# An antibody against a bacterial heme-binding protein

We began with an antibody Fv, made of heavy-chain (HC) and light-chain (LC) variable domains, modeled on a heme-binding protein from Pseudomonadota. All structures and binding effects here were computed, and none has been tested experimentally.

The target: MSRSIKRLAAGTAAAACLGLAGAAQADVFNQRMMSMELANDIAEAAVLACREKGHQTSAVVVDRAGNDRAVLRDNLAAVQTIQIAGDKARATVMSGTSSGNFRDNREDIRMEMNHVDGIIMLEGGLPIEVAGSMIGAVGVSGAPGGDLDEECAQAALDSVQERLDFAM

The starting design: VH: EVQLQQSGAELVRPGASVKLSCTASGFTETSSITHWVKQRPEQGLEWIGRINLGEGSTRYAPKFQDKATITADTSSNTAYLQLSSLTSEDTAVYYCTRKDVGKDGLVDYWGQGTTLTVSS VL: DIQMTQTTSSLSASLGDRVTISCRASQDINGYLNWYQQKPDGTVKLLIYYADNLASGVPSRFSGSGSGTDYSLTISNLEQEDIATYFCQQGYRHTPTFGGGTKLEIK

In silico complex, binder last:
């Protein structure tokens, strides 16, 4: 534009156009997605971490869009813990932070947000990150409190941390 | 009246341990999460950790994982911060705080602060 | 950890002025930013939470703004009682961190 105002040859000096072309918003973008195997390993590790602590739980891993990637329920965990674990994971994806942290920062709207399908403002959901970017979340439900559910989720993420680091 | 009342100032020697307290009164909500915060003039504010008094669970900042132990007595509505192996770097004012939901948004309550001096 | 930077450590202004205090995060914190006021006597209270929500009981002359890494606290019509140090604090990660504070004084 300003180029064509100045002596404006039709020429597109490749140099002149290059950096600004990169500023345009792309119509598509690339996004890392977790494999089924990683999602399943995280869910299993979370359930087993809770079992070791004496709790029967479900764990649900979702992708960045909130779609289920793995669902595991321990032998005696109530069936309702599947939905609750998934809703904690989706709250994590929606808020960009753990479901407990979302609740702690936005307790003022908790009653309203609990009417949103697929969201629950309870502790027990943690983001799954690669190189600082969230690729999904894990949610856990069935321990006596959401903070104990979150401990199980954290143990699961700790167990796969080297795999997340190498997925860069 | 809603209050967080902290224990009095402490003067202790390096290598000792100390246990600070924070007692809640006047709360009608079941808000049960109490946070501990350290303040030094040169370093500003640092989050130490928190306890859920109802569940007993704790979390700590990594820096304080081996320094601090947070406990509670639910019958007296009191949270405690124990600091071990004290050094001059532990000289600070220590606050407890809770958040709650007010009429038109969040509100918080802070204790008055407890001054800890670690001196040879 | 996420570092919070308040580059202005102290600020002088006159009664009635509009004052803006800045805070920068070392990474995107998605609006999970609180502002606290600490009076000279040590009293601390929450002013703004989640970037731009006014805490209960806080005067409307306080407001917050910002997104991503850059956030601001604005005090319109400065009053004597606003003499304090103002801290930003990110609540995005489970380890909250604070800015270094901006001390506000009245000329």
């Amino acid at each position: 534009m300003s180029r064509s105002i100045k002596r404006l040859a039709a020429g597109t000096a490749a140099a002149a156009c290059l950096g600004l072309a990169g500023a345009a918003q792309a119509d598509v973008f690339n996004q890392r997605m977790m494999s089924m195997e990683l999602a399943n390993d995280i869910a299993e590790a979370a359930v087993l971490a809770c079992r070791e602590k004496g709790h029967q739980t479900s764990a649900v891993v979702v992708d960045r869009a909130g779609n289920d990637r793995a669902v595991l329920r321990d032998n005696l965990a109530a069936v309702q813990t599947i939905q609750i674990a998934g809703d904690k994971a989706r709250a994590t994806v929606m808020s960009g932070t753990s479901s407990g942290n979302f609740r702690d920062n936005r307790e003022d709207i908790r009653m309203e947000m609990n009417h949103v399908d697929g969201i629950i403002m309870l502790e027990g959901g943690l983001p799954i990150e690669v190189a600082g970017s969230m690729i999904g979340a894990v949610g856990v439900s069935g321990a006596p409190g959401g903070d104990l559910d979150e401990e199980c989720a954290q143990a699961a993420l700790d167990s796969v941390q080297e795999r997340l680091d190498f997925a860069m | 009246e809603v209050q967080l009342q902290q224990s009095g100032a402490e003067l202790v020697r390096p290598g000792a341990s100390v246990k600070l307290s924070c007692t809640a009164s006047g709360f009608t909500e079941t808000s049960s999460i109490t946070h501990w915060v350290k303040q030094r003039p040169e370093q500003g504010l640092e989050w130490i950790g928190r306890i859920n008094l109802g569940e007993g669970s704790t979390r700590y900042a990594p820096k304080f994982q081996d320094k601090a132990t947070i406990t509670a007595d639910t019958s007296s509505n009191t949270a405690y911060l124990q600091l071990s192996s004290l050094t001059s770097e532990d000289t600070a004012v220590y606050y407890c705080t809770r958040k709650d939901v007010g009429k038109d948004g969040l509100v918080d309550y802070w204790g008055q602060g407890t001054t800890l001096t670690v001196s040879s | 950890d996420i570092q919070m930077t308040q580059t202005t450590s102290s600020l002088s202004a006159s009664l009635g002025d509009r004052v803006t205090i800045s805070c920068r995060a070392s990474q995107d914190i998605n609006g999970y930013l609180n502002w606290y006021q600490q009076k000279p006597d040590g009293t601390v209270k929450l002013l703004i939470y989640y970037a731009d929500n006014l805490a209960s009981g806080v005067p409307s002359r306080f407001s917050g703004s910002g997104s991503g890494t850059d956030y601001s606290l604005t005090i319109s019509n400065l009053e004597q009682e606003d003499i304090a140090t103002y801290f930003c604090q990110q609540g995005y990660r489970h380890t909250p961190t604070f800015g270094g504070g901006t001390k506000l004084e009245i000329k």

Numbering runs sequentially along each chain, not by an antibody scheme, and residues without an HC or LC label belong to the target.

The Fv sat mainly over the target's loop and helix from Ser95 to Asp108. LC Tyr32 and LC Tyr92 gripped the start of that stretch, while HC Val101, HC Leu106 and LC Tyr49 covered its acidic end. HC Arg50 and HC Arg59 formed salt bridges with Glu123, and LC Arg93 with Glu129. Each variant was built on, and compared with, the best design so far, our working design.

## HC CDR1 and the CDR3 loops

The first mutation was HC I33Y, at an isoleucine that only grazed Arg103 and Asp104. The predicted interface was likely better than the starting one. The tyrosine packed against Glu123 and hydrogen-bonded to it, so its longer reach and hydroxyl probably suited this charged patch. It became the working design.

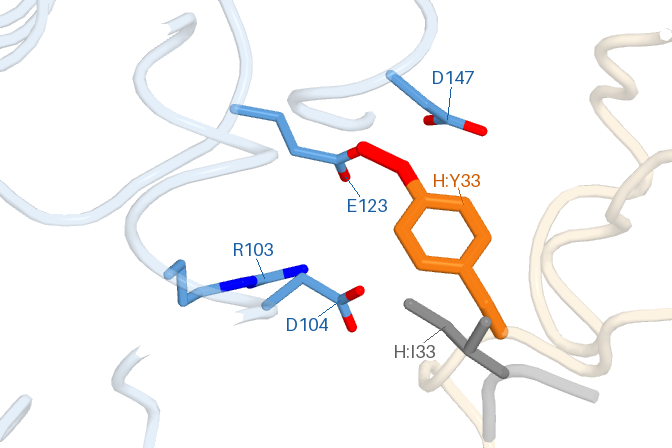
HC I33Y near Arg103, Asp104, Glu123 and Asp147, with the old side chain gray, the new one orange and target residues blue. These views use one predicted model apiece and draw its polar contacts as dashes; the discussion ignores those that don't recur across predictions.

Next came HC V101F, where valine rested against Glu107. This variant behaved in the model as a severely compromised binder. No reliable pose emerged, leaving no contacts to explain why, and we kept valine.

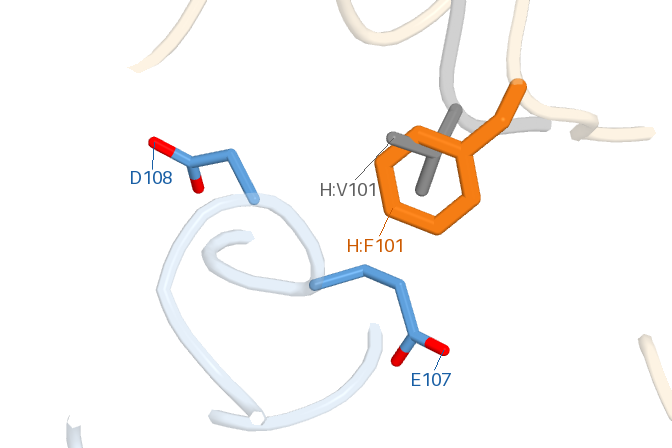
HC V101F with the target's Glu107 and Asp108.

LC H94Y replaced a histidine that made no consistent target contact. Predicted association was on par with the working design. The tyrosine found no partner either, and although a few contacts shifted elsewhere, histidine stayed.

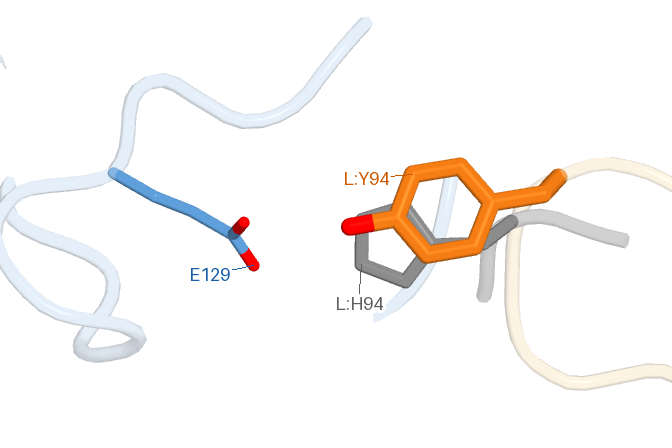
LC H94Y with the target's Glu129.

LC Y92W changed a tyrosine that packed on Gly96 and Thr97 and hydrogen-bonded to the Gly96 backbone. The mutation sharply reduced predicted binding. Tryptophan kept the packing and its own backbone bonds to Thr97 and Asn101, but the Gly96 bond disappeared, as did one between LC Asn30 and Ser95. A larger ring without the hydroxyl may have fitted this loop poorly, and tyrosine remained.

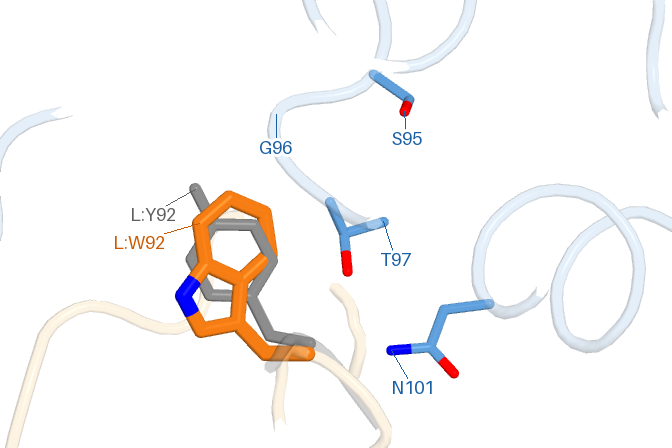
LC Y92W beside Ser95, Gly96, Thr97 and Asn101.

In LC P96Y, the original proline had no stable contact with the target. The variant was predicted to engage the target much more tightly than the working design. The tyrosine hydrogen-bonded to Asn101, Asp104 and Asn105 and packed on the first two. HC His35 also gained a bond to Asp104, and HC Tyr33 settled against Arg103 and Asp104. The ring apparently filled unused space and brought a hydroxyl to the helix's polar face. We carried it forward.

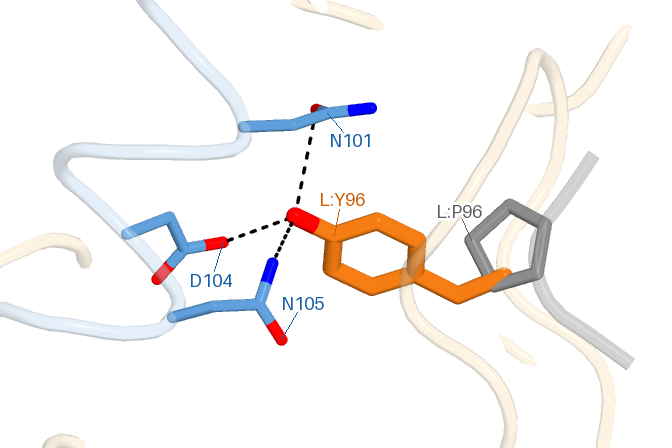
LC P96Y with Asn101, Asp104 and Asn105.

HC V101F then returned on this new background, where valine touched both Glu107 and Asp108. It underperformed the working design in predicted binding. Phenylalanine packed on the same two residues, so the contacts gave no clear reason. Taking both attempts together, a large nonpolar ring seemed a poor neighbor for these carboxylates, and valine stayed.

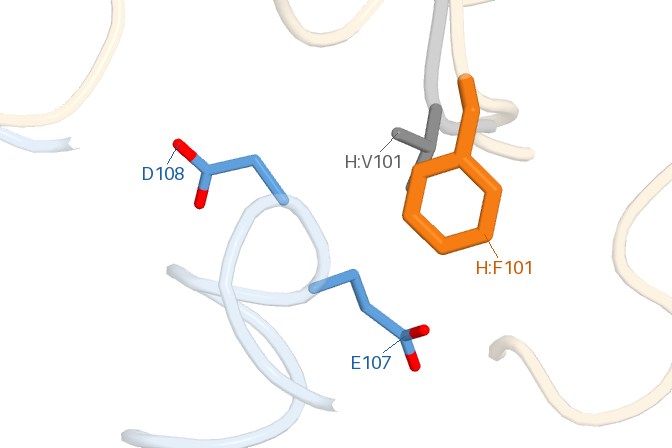
HC V101F beside Glu107 and Asp108.

## HC CDR2

HC G54E put a charge where glycine had no regular target contact. The modeled interface was likely as good as the working design's. Glutamate also stayed clear of the target, which probably explains the indifference, and it was not kept.

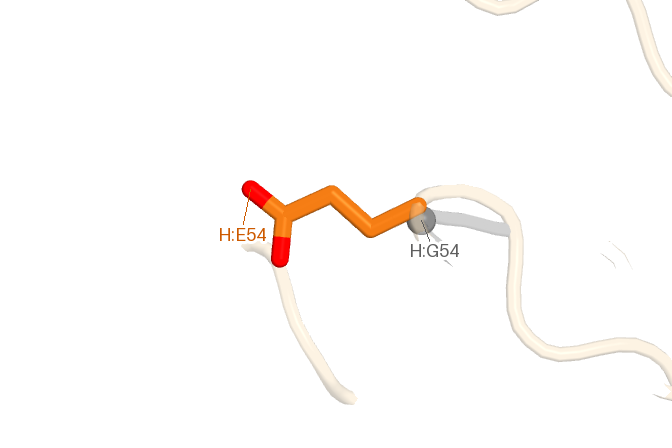
HC G54E, with no target residue close enough to be drawn.

HC N52G removed an asparagine side chain that just brushed Arg103. This variant was predicted to be a much poorer binder. Glycine only skimmed Asp147, HC Tyr33 lost its packing on Arg103, and HC Arg50 lost its bond to Asn101 and packing on Asp104. The asparagine may have been holding its neighbors in position, a role glycine would fill badly. We retained it.

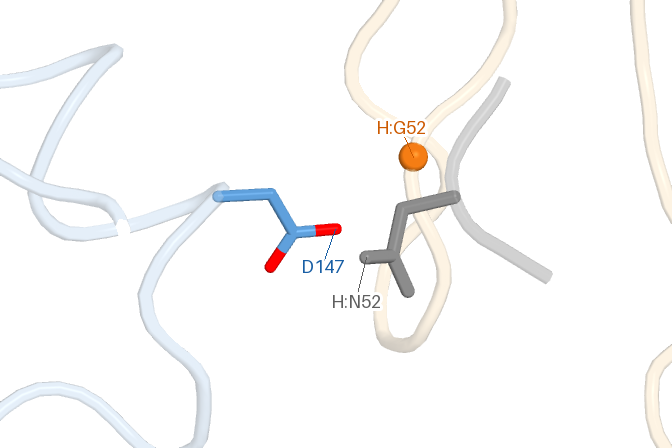
HC N52G near Asp147, with the old binder laid onto the new pose.

## LC CDR3

LC G91I added a branched side chain to a glycine whose backbone hydrogen-bonded to Asn105. Computed association was strongly disfavored relative to the working design. Isoleucine preserved that bond and packed on Asn105, but LC Tyr32 lost its own packing there. The added bulk probably crowded the tyrosine, so glycine stayed.

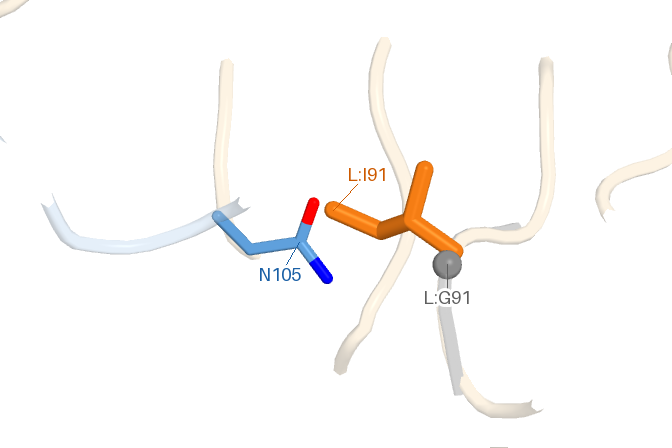
LC G91I with the target's Asn105.

LC R93S replaced an arginine that formed a salt bridge with Glu129, packed on Pro127 and bonded to the Gly96 backbone. The mutation improved predicted binding. Serine gave up those contacts and made a backbone hydrogen bond to Asn101, as LC Gly91 now did too. LC Tyr92 traded its Gly96 bond for one to Glu129, and LC Asn30 picked up the Gly96 backbone. The smaller residue may have let the loop seat better, outweighing the lost salt bridge. This became the working design.

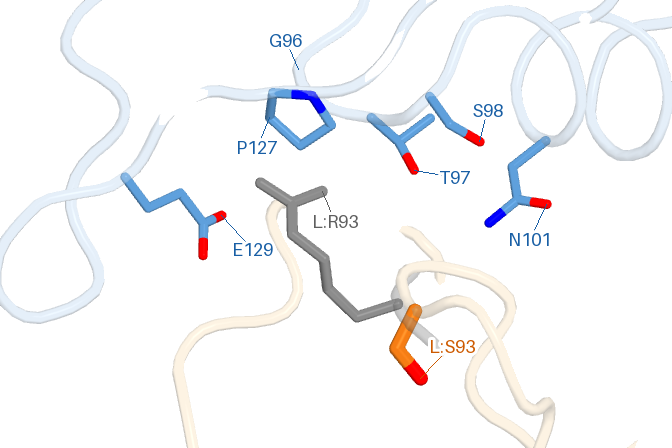
LC R93S with Gly96, Thr97, Ser98, Asn101, Pro127 and Glu129.

## HC CDR1 and CDR2

HC T28S trimmed a threonine that had no lasting contact with the target. The variant was expected to bind about as tightly as the working design. Serine made no such contact either, and neighboring residues exchanged contacts around Arg103, Glu107 and Arg110 with no apparent net benefit. Threonine remained.

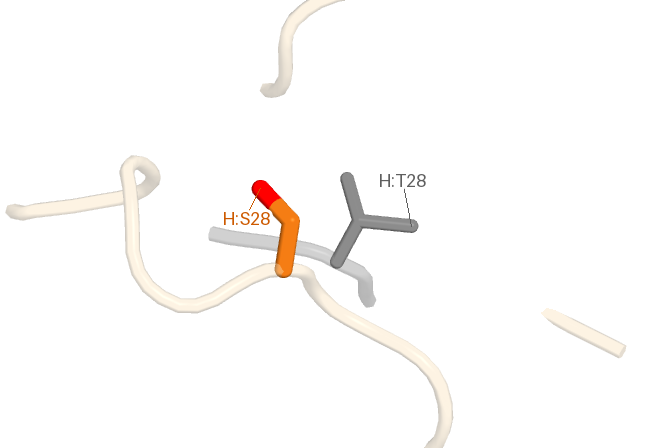
HC T28S, with no target residue near enough to appear.

HC T58N changed a residue that bonded to Asp147 through its backbone. It matched the working design in predicted binding. Asparagine made the same bond, which presumably depended little on the side chain, and we left it behind.

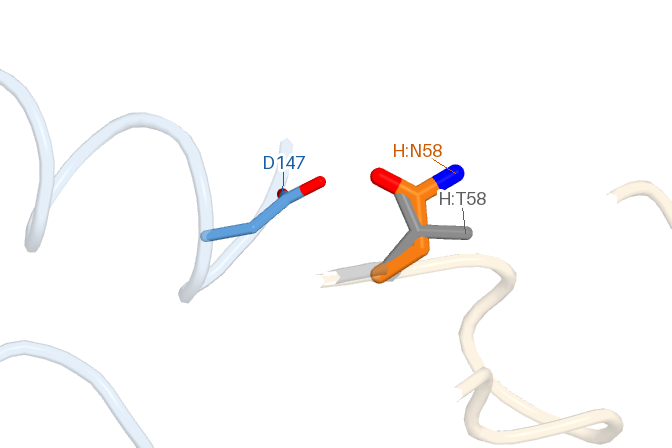
HC T58N with the target's Asp147.

Next door, HC S57W replaced a serine that hydrogen-bonded to Glu123 and packed on Asp147. The predicted interface was about equal to the working design's. Tryptophan spread across Arg103, Leu122, Glu123 and Gly145 through Asp147, but lost the hydrogen bond. Broader packing on this largely polar surface may only have offset that loss, and serine stayed.

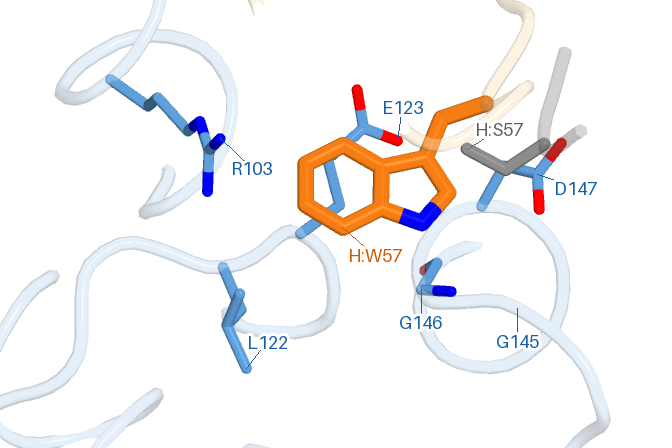
HC S57W with Arg103, Leu122, Glu123, Gly145, Gly146 and Asp147.

## LC CDR1

LC Y32S shortened a tyrosine that bonded to the Ser95 backbone and packed on Ser95, Thr97 and Asn105. In the model, the variant behaved as a weaker binder. Serine hardly reached Thr97. LC Tyr50 took over the Ser95 bond, suggesting that the ring's packing was the harder thing to replace. We kept tyrosine.

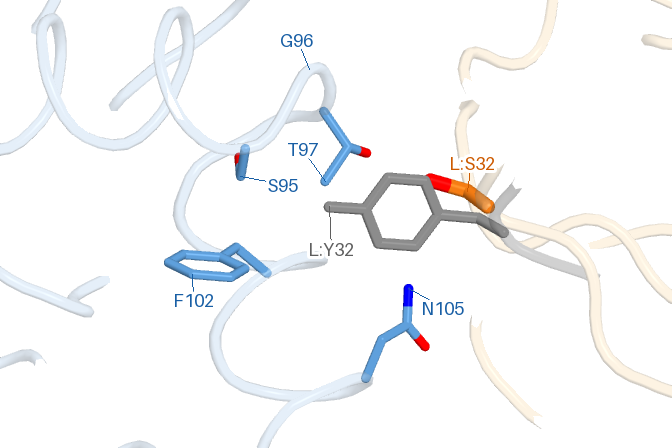
LC Y32S with Ser95, Gly96, Thr97, Phe102 and Asn105.

LC Y32R put a long, charged side chain in place of that same tyrosine. Predicted association was heavily disfavored relative to the working design. The model gave no trustworthy pose, so contacts could not explain the result. Both substitutions were consistent with a preference for an aromatic ring here, and tyrosine stayed.

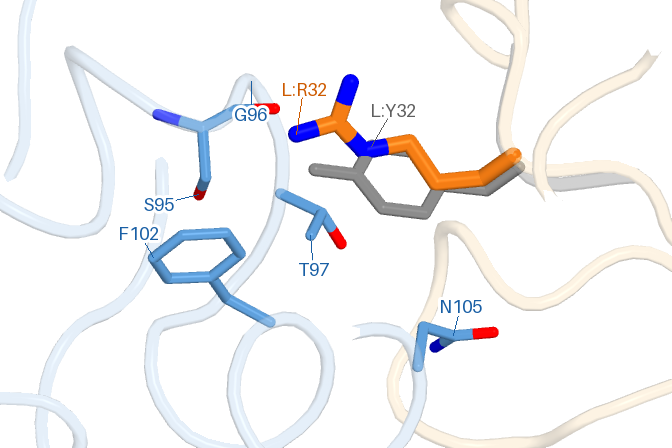
LC Y32R near Ser95, Gly96, Thr97, Phe102 and Asn105, with the variant laid onto the earlier design's pose.

## The whole interface

The best design overall carried HC I33Y + LC P96Y + LC R93S. It had a confidently modeled interface and was predicted to bind far better than the starting design.

Its sequence: VH: EVQLQQSGAELVRPGASVKLSCTASGFTETSSYTHWVKQRPEQGLEWIGRINLGEGSTRYAPKFQDKATITADTSSNTAYLQLSSLTSEDTAVYYCTRKDVGKDGLVDYWGQGTTLTVSS VL: DIQMTQTTSSLSASLGDRVTISCRASQDINGYLNWYQQKPDGTVKLLIYYADNLASGVPSRFSGSGSGTDYSLTISNLEQEDIATYFCQQGYSHTYTFGGGTKLEIK

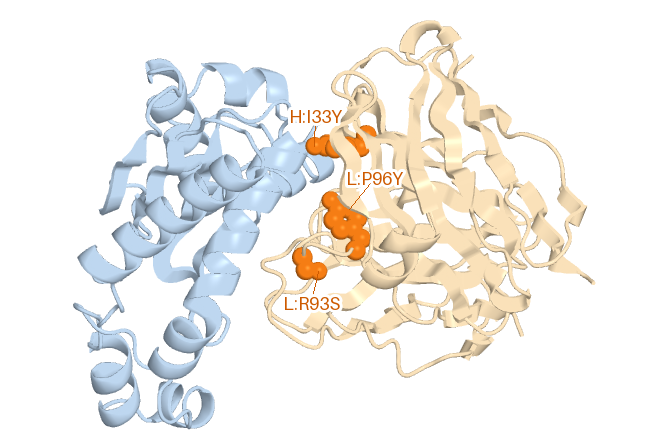
The final complex, with the target pale blue, the binder pale orange and side chains that differ from the start shown as orange spheres.

So what did this target want? The predictions favored tyrosines that both packed and hydrogen-bonded: LC Tyr96 at Asn101, Asp104 and Asn105, HC Tyr33 at Glu123, and LC Tyr32 and LC Tyr92 along the Ser95 to Thr97 loop. They favored small residues at LC 91 and LC 93, whose backbones bonded to the helix, a compact valine at HC 101, and asparagine at HC 52. HC Arg50 and HC Arg59 supplied positive charge to Asp104, Glu123 and Glu150, although neither was varied.

The substitutions tried at HC 28, 54, 57 and 58 and at LC 94 made little predicted difference. The predictions argued against extra bulk at LC 91, LC 92 or HC 101, against losing the ring at LC 32 or the side chain at HC 52, and against keeping LC Arg93 merely for its salt bridge.